Scientist: The target is an apolipoprotein D and lipocalin family protein from Pontibaca methylaminivorans: MRRLLLLALVALAGCSAPFASRGYRDTGAPIGATSRFDAARFAGTYRVVAEFAPDNTRALRRTLRFEQGDGGLVMRDGLRTVPLAVVGPGRLRPAGAGTEQDIWVLWGDADDRTAVLGTPSGAFGMIIERGNGAADRMQAAREILEWYGYDLAHLVWLE

The starting design is a 65-residue minibinder: MKTFPIEFKSEEALKALLKRLAESDDGDEGSAARRRLYRHLLRFLEIAEKYPHFSPDVVFEVPPD

In silico complex, binder last:
Amino acid sequence: MRRLLLLALVALAGCSAPFASRGYRDTGAPIGATSRFDAARFAGTYRVVAEFAPDNTRALRRTLRFEQGDGGLVMRDGLRTVPLAVVGPGRLRPAGAGTEQDIWVLWGDADDRTAVLGTPSGAFGMIIERGNGAADRMQAAREILEWYGYDLAHLVWLE
Amino acid sequence: MKTFPIEFKSEEALKALLKRLAESDDGDEGSAARRRLYRHLLRFLEIAEKYPHFSPDVVFEVPPD
């Protein structure tokens, strides 16, 4: 009878595997990307100002660099280099094994200084900025993330 | 992938249309889902009005199935 209990425990542990992380947004909420995306204007070096992360994650200051490449962009994130195809306005698809999430530019301010990145699954989300920051743009970026269904309780301020 | 672009020449006309569509009630669950979407879009326009550097040109996209 002990073997039956052990099998039941293994079955319960196996059943918990389909309860994978759902990410940081309510996937029932609508999501979209900016219609005025322009790869040449978007290209540049940004600071990551905030991003969604697990509660115990140390958020270290980093930069993202987007460079124009053949047919799209190349993103540099530390030592990572990720070719990105532009599959629609504000929608960037990583080249590779096909398991990586698309990167959507969810919003950008009118001066192209602040942008919000995310993905439909909610697996990530972040606020990026170049030039001088502004509190009103940061507030707008937060409201847009919440409007897209992100849970701001998981938004971690970098540095 | 299905998109729902939001491009309007008059923000007032868009707001008036969205208010009318959000207030329409035929009791159908499909209609309720559409009304929730219209109210959601009204909230977006309210955010856009709060911030002088806000860009209101977003394209809604239904996530891939």

How does it sit?

Colleague: Every structure and outcome here is a prediction, with no measured affinity behind it. The binder's second helix lays H40, R43, F44 and I47 against the target helix carrying W147. A binder loop around Y51 to D57 follows, and then V59 and E61 pair their backbones with the target strand at A33 and I31. Each step is compared with the reference, the best design so far.

Scientist: Take V59I. The binder's V59 pairs with target A33 and rests against S35.

Colleague: Predicted binding is essentially unchanged, so valine stays. Isoleucine keeps both contacts, reaches target P89 and adds a backbone hydrogen bond to R91. Both residues suit a strand, and the shared backbone pairing probably matters most.

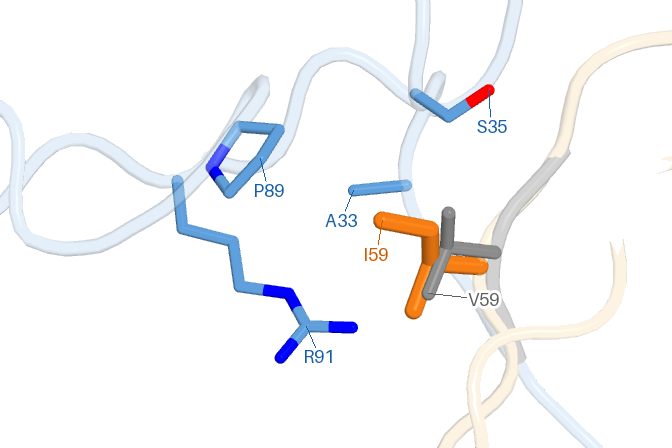
V59I near target A33, S35, P89 and R91, with the old side chain gray, the new one orange and target residues blue. Each close-up shows one of several predicted models, with close polar atoms joined by dashes; some don't hold up in repeat predictions, and the text doesn't count them.

Scientist: What about H40Q? This helix histidine lies against target P30 and W147 and hydrogen-bonds with the tryptophan.

Colleague: That is a predicted loss, and the variant has no reliable placement. Glutamine can hydrogen-bond, but it may be a poor substitute for a flat ring between proline and tryptophan.

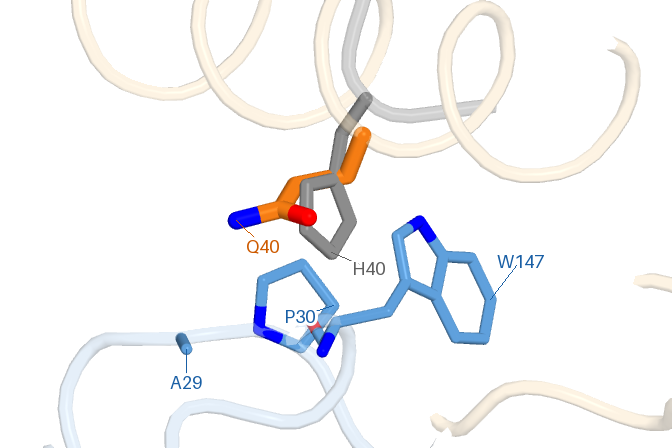
H40Q beside target A29, P30 and W147.

Scientist: On the same binder helix, I47 touches target E143 and W147. What does I47V do?

Colleague: Predicted binding is reduced, with the pose left uncertain. Valine is a carbon shorter and may not reach far enough across to the target helix.

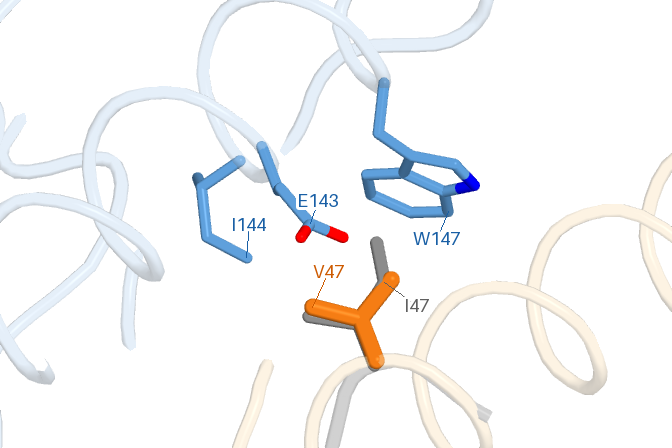
I47V with target E143, I144 and W147.

Scientist: And F44Q? The binder's F44 sits against target I144 and W147.

Colleague: It gives a predicted loss and no dependable pose. A polar amide is probably a poor partner for the hydrophobic patch that the phenyl ring covers.

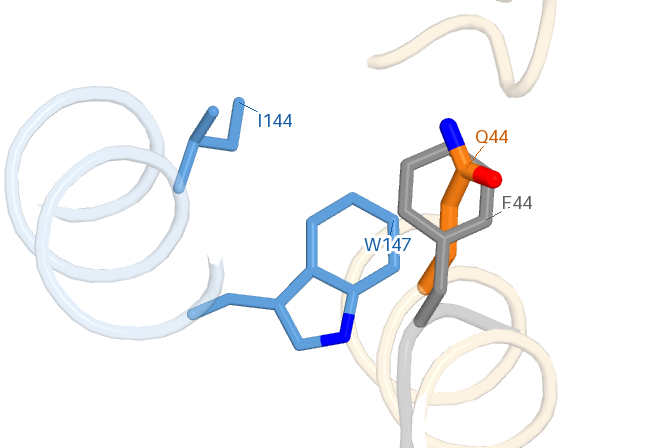
F44Q facing target I144 and W147.

Scientist: In the binder loop, Y51 lies along target D136, Q139, A140 and E143, hydrogen-bonding to E143. How does Y51M fare?

Colleague: Predicted binding is reduced, and the binder's position is unclear. Methionine lacks both the broad ring and the hydroxyl, which likely suit this partly polar surface.

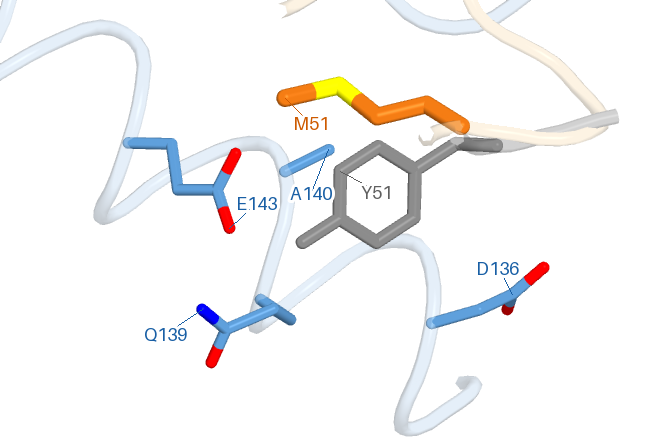
Y51M alongside target D136, Q139, A140 and E143.

Scientist: Nearby is H53I. The histidine pairs its backbone with target A110, hydrogen-bonds to D111 and R137, and leans on R137.

Colleague: Predicted binding is about the same, and histidine stays. The variant's pose is unreliable, though, so this is weak evidence that those polar contacts are dispensable.

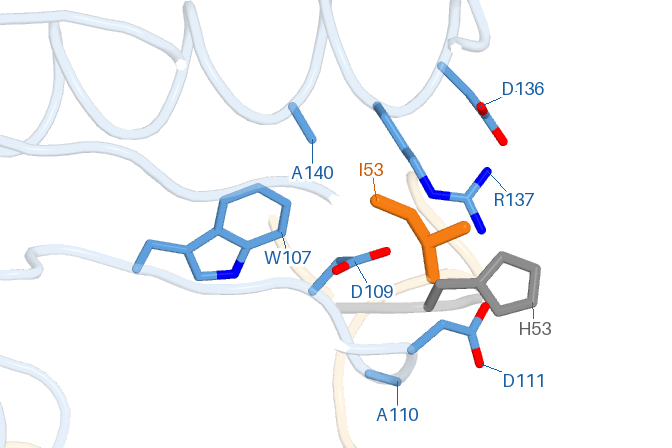
H53I among target residues including A110, D111 and R137.

Scientist: What of P63L, near the binder's C-terminus, where proline has no lasting target contact?

Colleague: It makes no real difference to predicted binding and is not kept. Leucine reaches target P120, but that peripheral contact seems to add little.

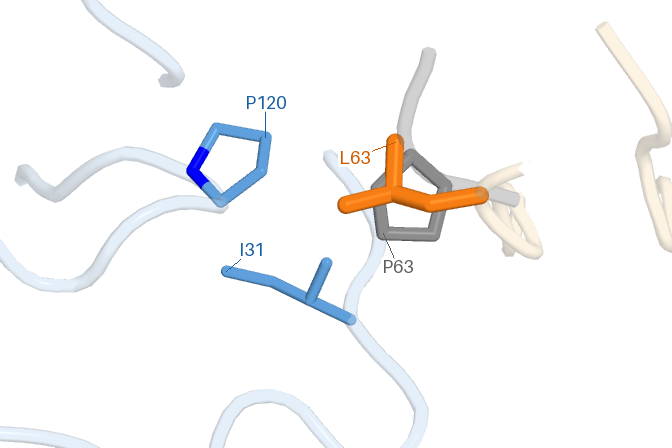
P63L near target I31 and P120.

Scientist: Suppose the binder's H40, against target P30 and W147, is changed by H40V?

Colleague: A predicted loss follows, without a trustworthy pose. Valine has neither a ring nor side-chain hydrogen bonding. Together with glutamine, it suggests that the site favors histidine's combination of the two.

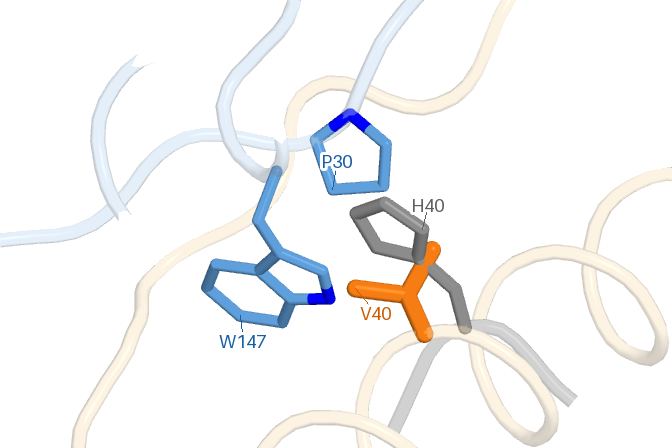
H40V laid onto the earlier design's pose, with target P30 and W147.

Scientist: What about I47M, at the helix position touching target E143 and W147?

Colleague: Predicted binding is improved, and this becomes the reference. Methionine keeps both contacts and adds target I144. The pose shifts: binder R43 gains a salt bridge with E146, while Y51 leaves D136 and S55 loses its hydrogen bond to R36. A longer, flexible side chain probably fills this space better, which also fits the result with the shorter valine.

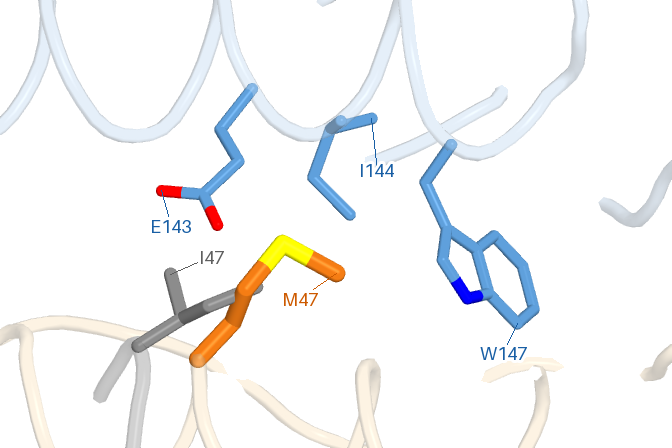
I47M against target E143, I144 and W147.

Scientist: E12D is in the binder's first helix, where glutamate makes no consistent target contact. Any effect?

Colleague: Predicted binding is unchanged, so E12 remains. Aspartate makes no regular contact either, and it carries the same charge.

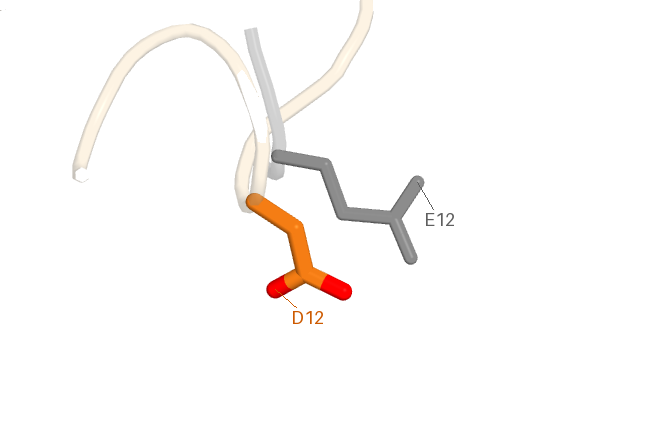
E12D, with the old binder laid onto the new pose and no target residue close enough to draw.

Scientist: The binder's S55 now hydrogen-bonds through its backbone to target W107. What happens with S55K?

Colleague: The result is a predicted loss, with an uncertain pose. A long, positive side chain may fit poorly in this loop, close to the target's positive R36.

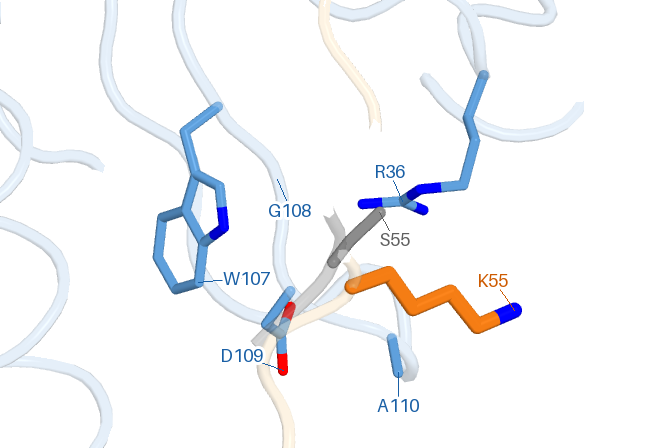
S55K near target R36, W107, D109 and A110.

Scientist: On the binder strand, F60 currently touches only target W147. How about F60V?

Colleague: That brings a predicted gain and is carried forward. Valine touches P30 as well as W147. Elsewhere, binder F8 meets W147, P52 meets D136 and F54 meets A140, while V59 leaves S35. A smaller residue that favors strands may let the surrounding parts settle closer.

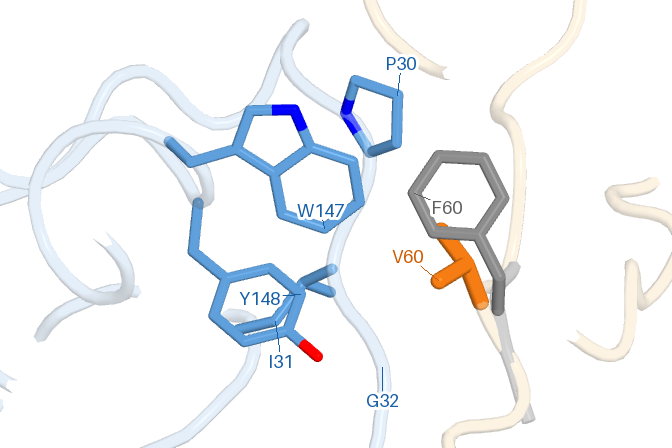
F60V with target P30, I31, G32, W147 and Y148.

Scientist: And V58A on that strand, where valine rests on target A33?

Colleague: The predicted loss is large, and no convincing pose emerges. Trimming the side chain might loosen the strand in this design, but that is a tentative reading.

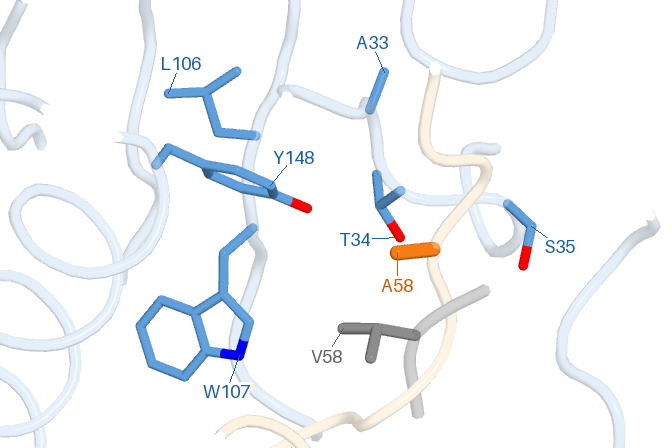
V58A near target A33, T34, S35 and Y148.

Scientist: L42K sits on the binder's second helix, where leucine has no persistent contact with the target. What does it do?

Colleague: Predicted binding is improved, so K42 joins the reference. Lysine also stays clear of the target. Binder E7 now touches S35 and Y51 returns to D136, while F8 leaves W147, H40 loses its hydrogen bond to the W147 backbone, and R43 loses a salt bridge with E143. The effect is presumably indirect, and these contacts do not explain it.

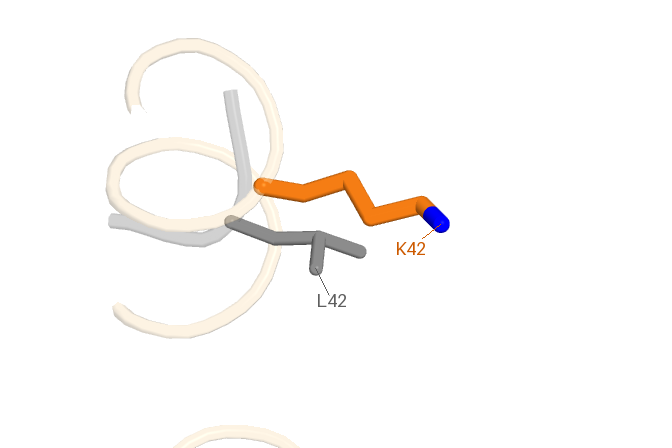
L42K, with no target residue near enough to be drawn.

Scientist: In this reference, S55 has its backbone bond to target W107 and also touches D109. What does S55K do here?

Colleague: Predicted binding is reduced. Lysine lies against R36 and A110 in place of serine's contacts. Binder D57 gains a salt bridge with R36, and V59 and E61 engage R91, but E7 leaves S35. Both lysine results suggest that a small residue better preserves the loop's fit against W107.

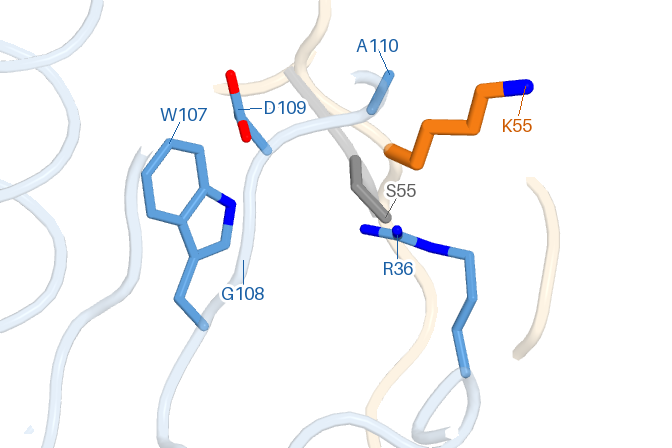
S55K with target R36, W107, G108, D109 and A110.

Scientist: And H40V in this background? The binder's histidine still touches target P30 and W147 and hydrogen-bonds to W147.

Colleague: It causes a large predicted loss, and the placement is unreliable. Even after the replacements around it, the site appears to need that polar ring.

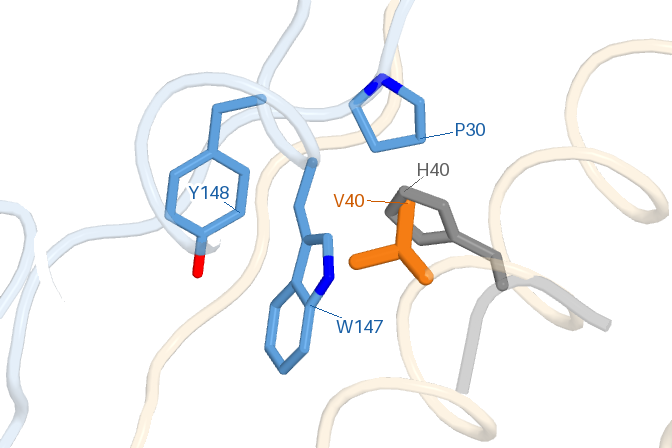
H40V beside target P30, W147 and Y148.

Scientist: What about V58A with K42 present? The binder's valine still rests on target A33.

Colleague: Here it is a predicted gain, and it is kept. Alanine only grazes A33, S35 and Y148. Binder F8 gains a backbone hydrogen bond to S35, and D57 trades its own backbone bonds to T34 and S35 for side-chain ones, while H53 loses its hydrogen bond to R137. The smaller residue may let the neighboring loop rearrange. Only L42K separates this background from the one with the large predicted loss, so the effect seems to depend on context, though the contacts do not show why.

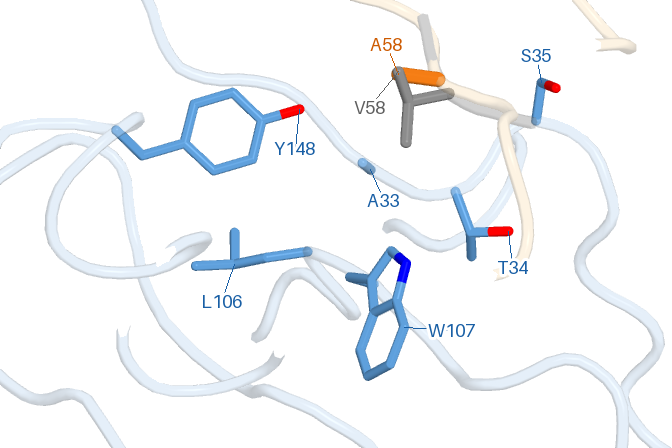
V58A among target A33, T34, S35, L106, W107 and Y148.

Scientist: Which design comes out best overall?

Colleague: The one carrying L42K+I47M+V58A+F60V, with a large predicted gain over the start and a confidently modelled interface: MKTFPIEFKSEEALKALLKRLAESDDGDEGSAARRRLYRHLKRFLEMAEKYPHFSPDAVVEVPPD

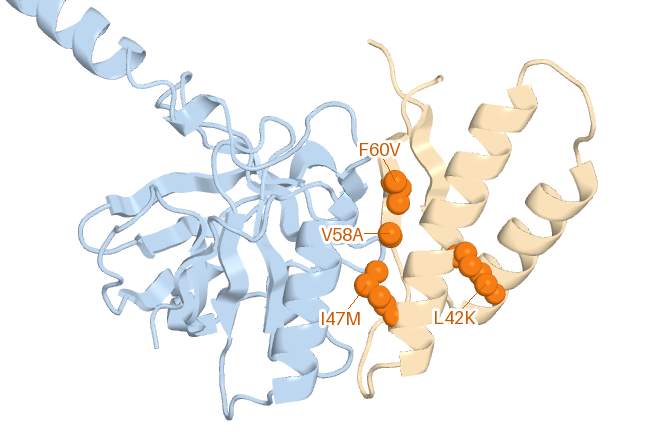
The whole final complex, with the target pale blue, the binder pale orange and side chains that differ from the start as orange spheres.

Scientist: So what does this target want from a binder?

Colleague: The predictions favor a helix covering the target's I144 and W147, with histidine at binder position 40, a hydrophobic ring at 44 and a long, flexible nonpolar side chain at 47. In the loop, they favor tyrosine at 51, hydrogen-bonding to target E143, and a small residue such as serine at 55. Binder K50 and D57 make salt bridges with target E143 and R36, though neither is tested by replacement.

Along the strand, the favored design keeps the backbone pairing of binder 59 and 61 with target A33 and I31, and has valine rather than phenylalanine at 60. Alanine at 58 is favored only alongside lysine at 42, which is itself preferred despite lying off the interface. The predictions argue against glutamine or valine at 40, glutamine at 44, shortening 47, methionine at 51 and lysine at 55. They also show that extra peripheral contacts alone need not improve predicted binding.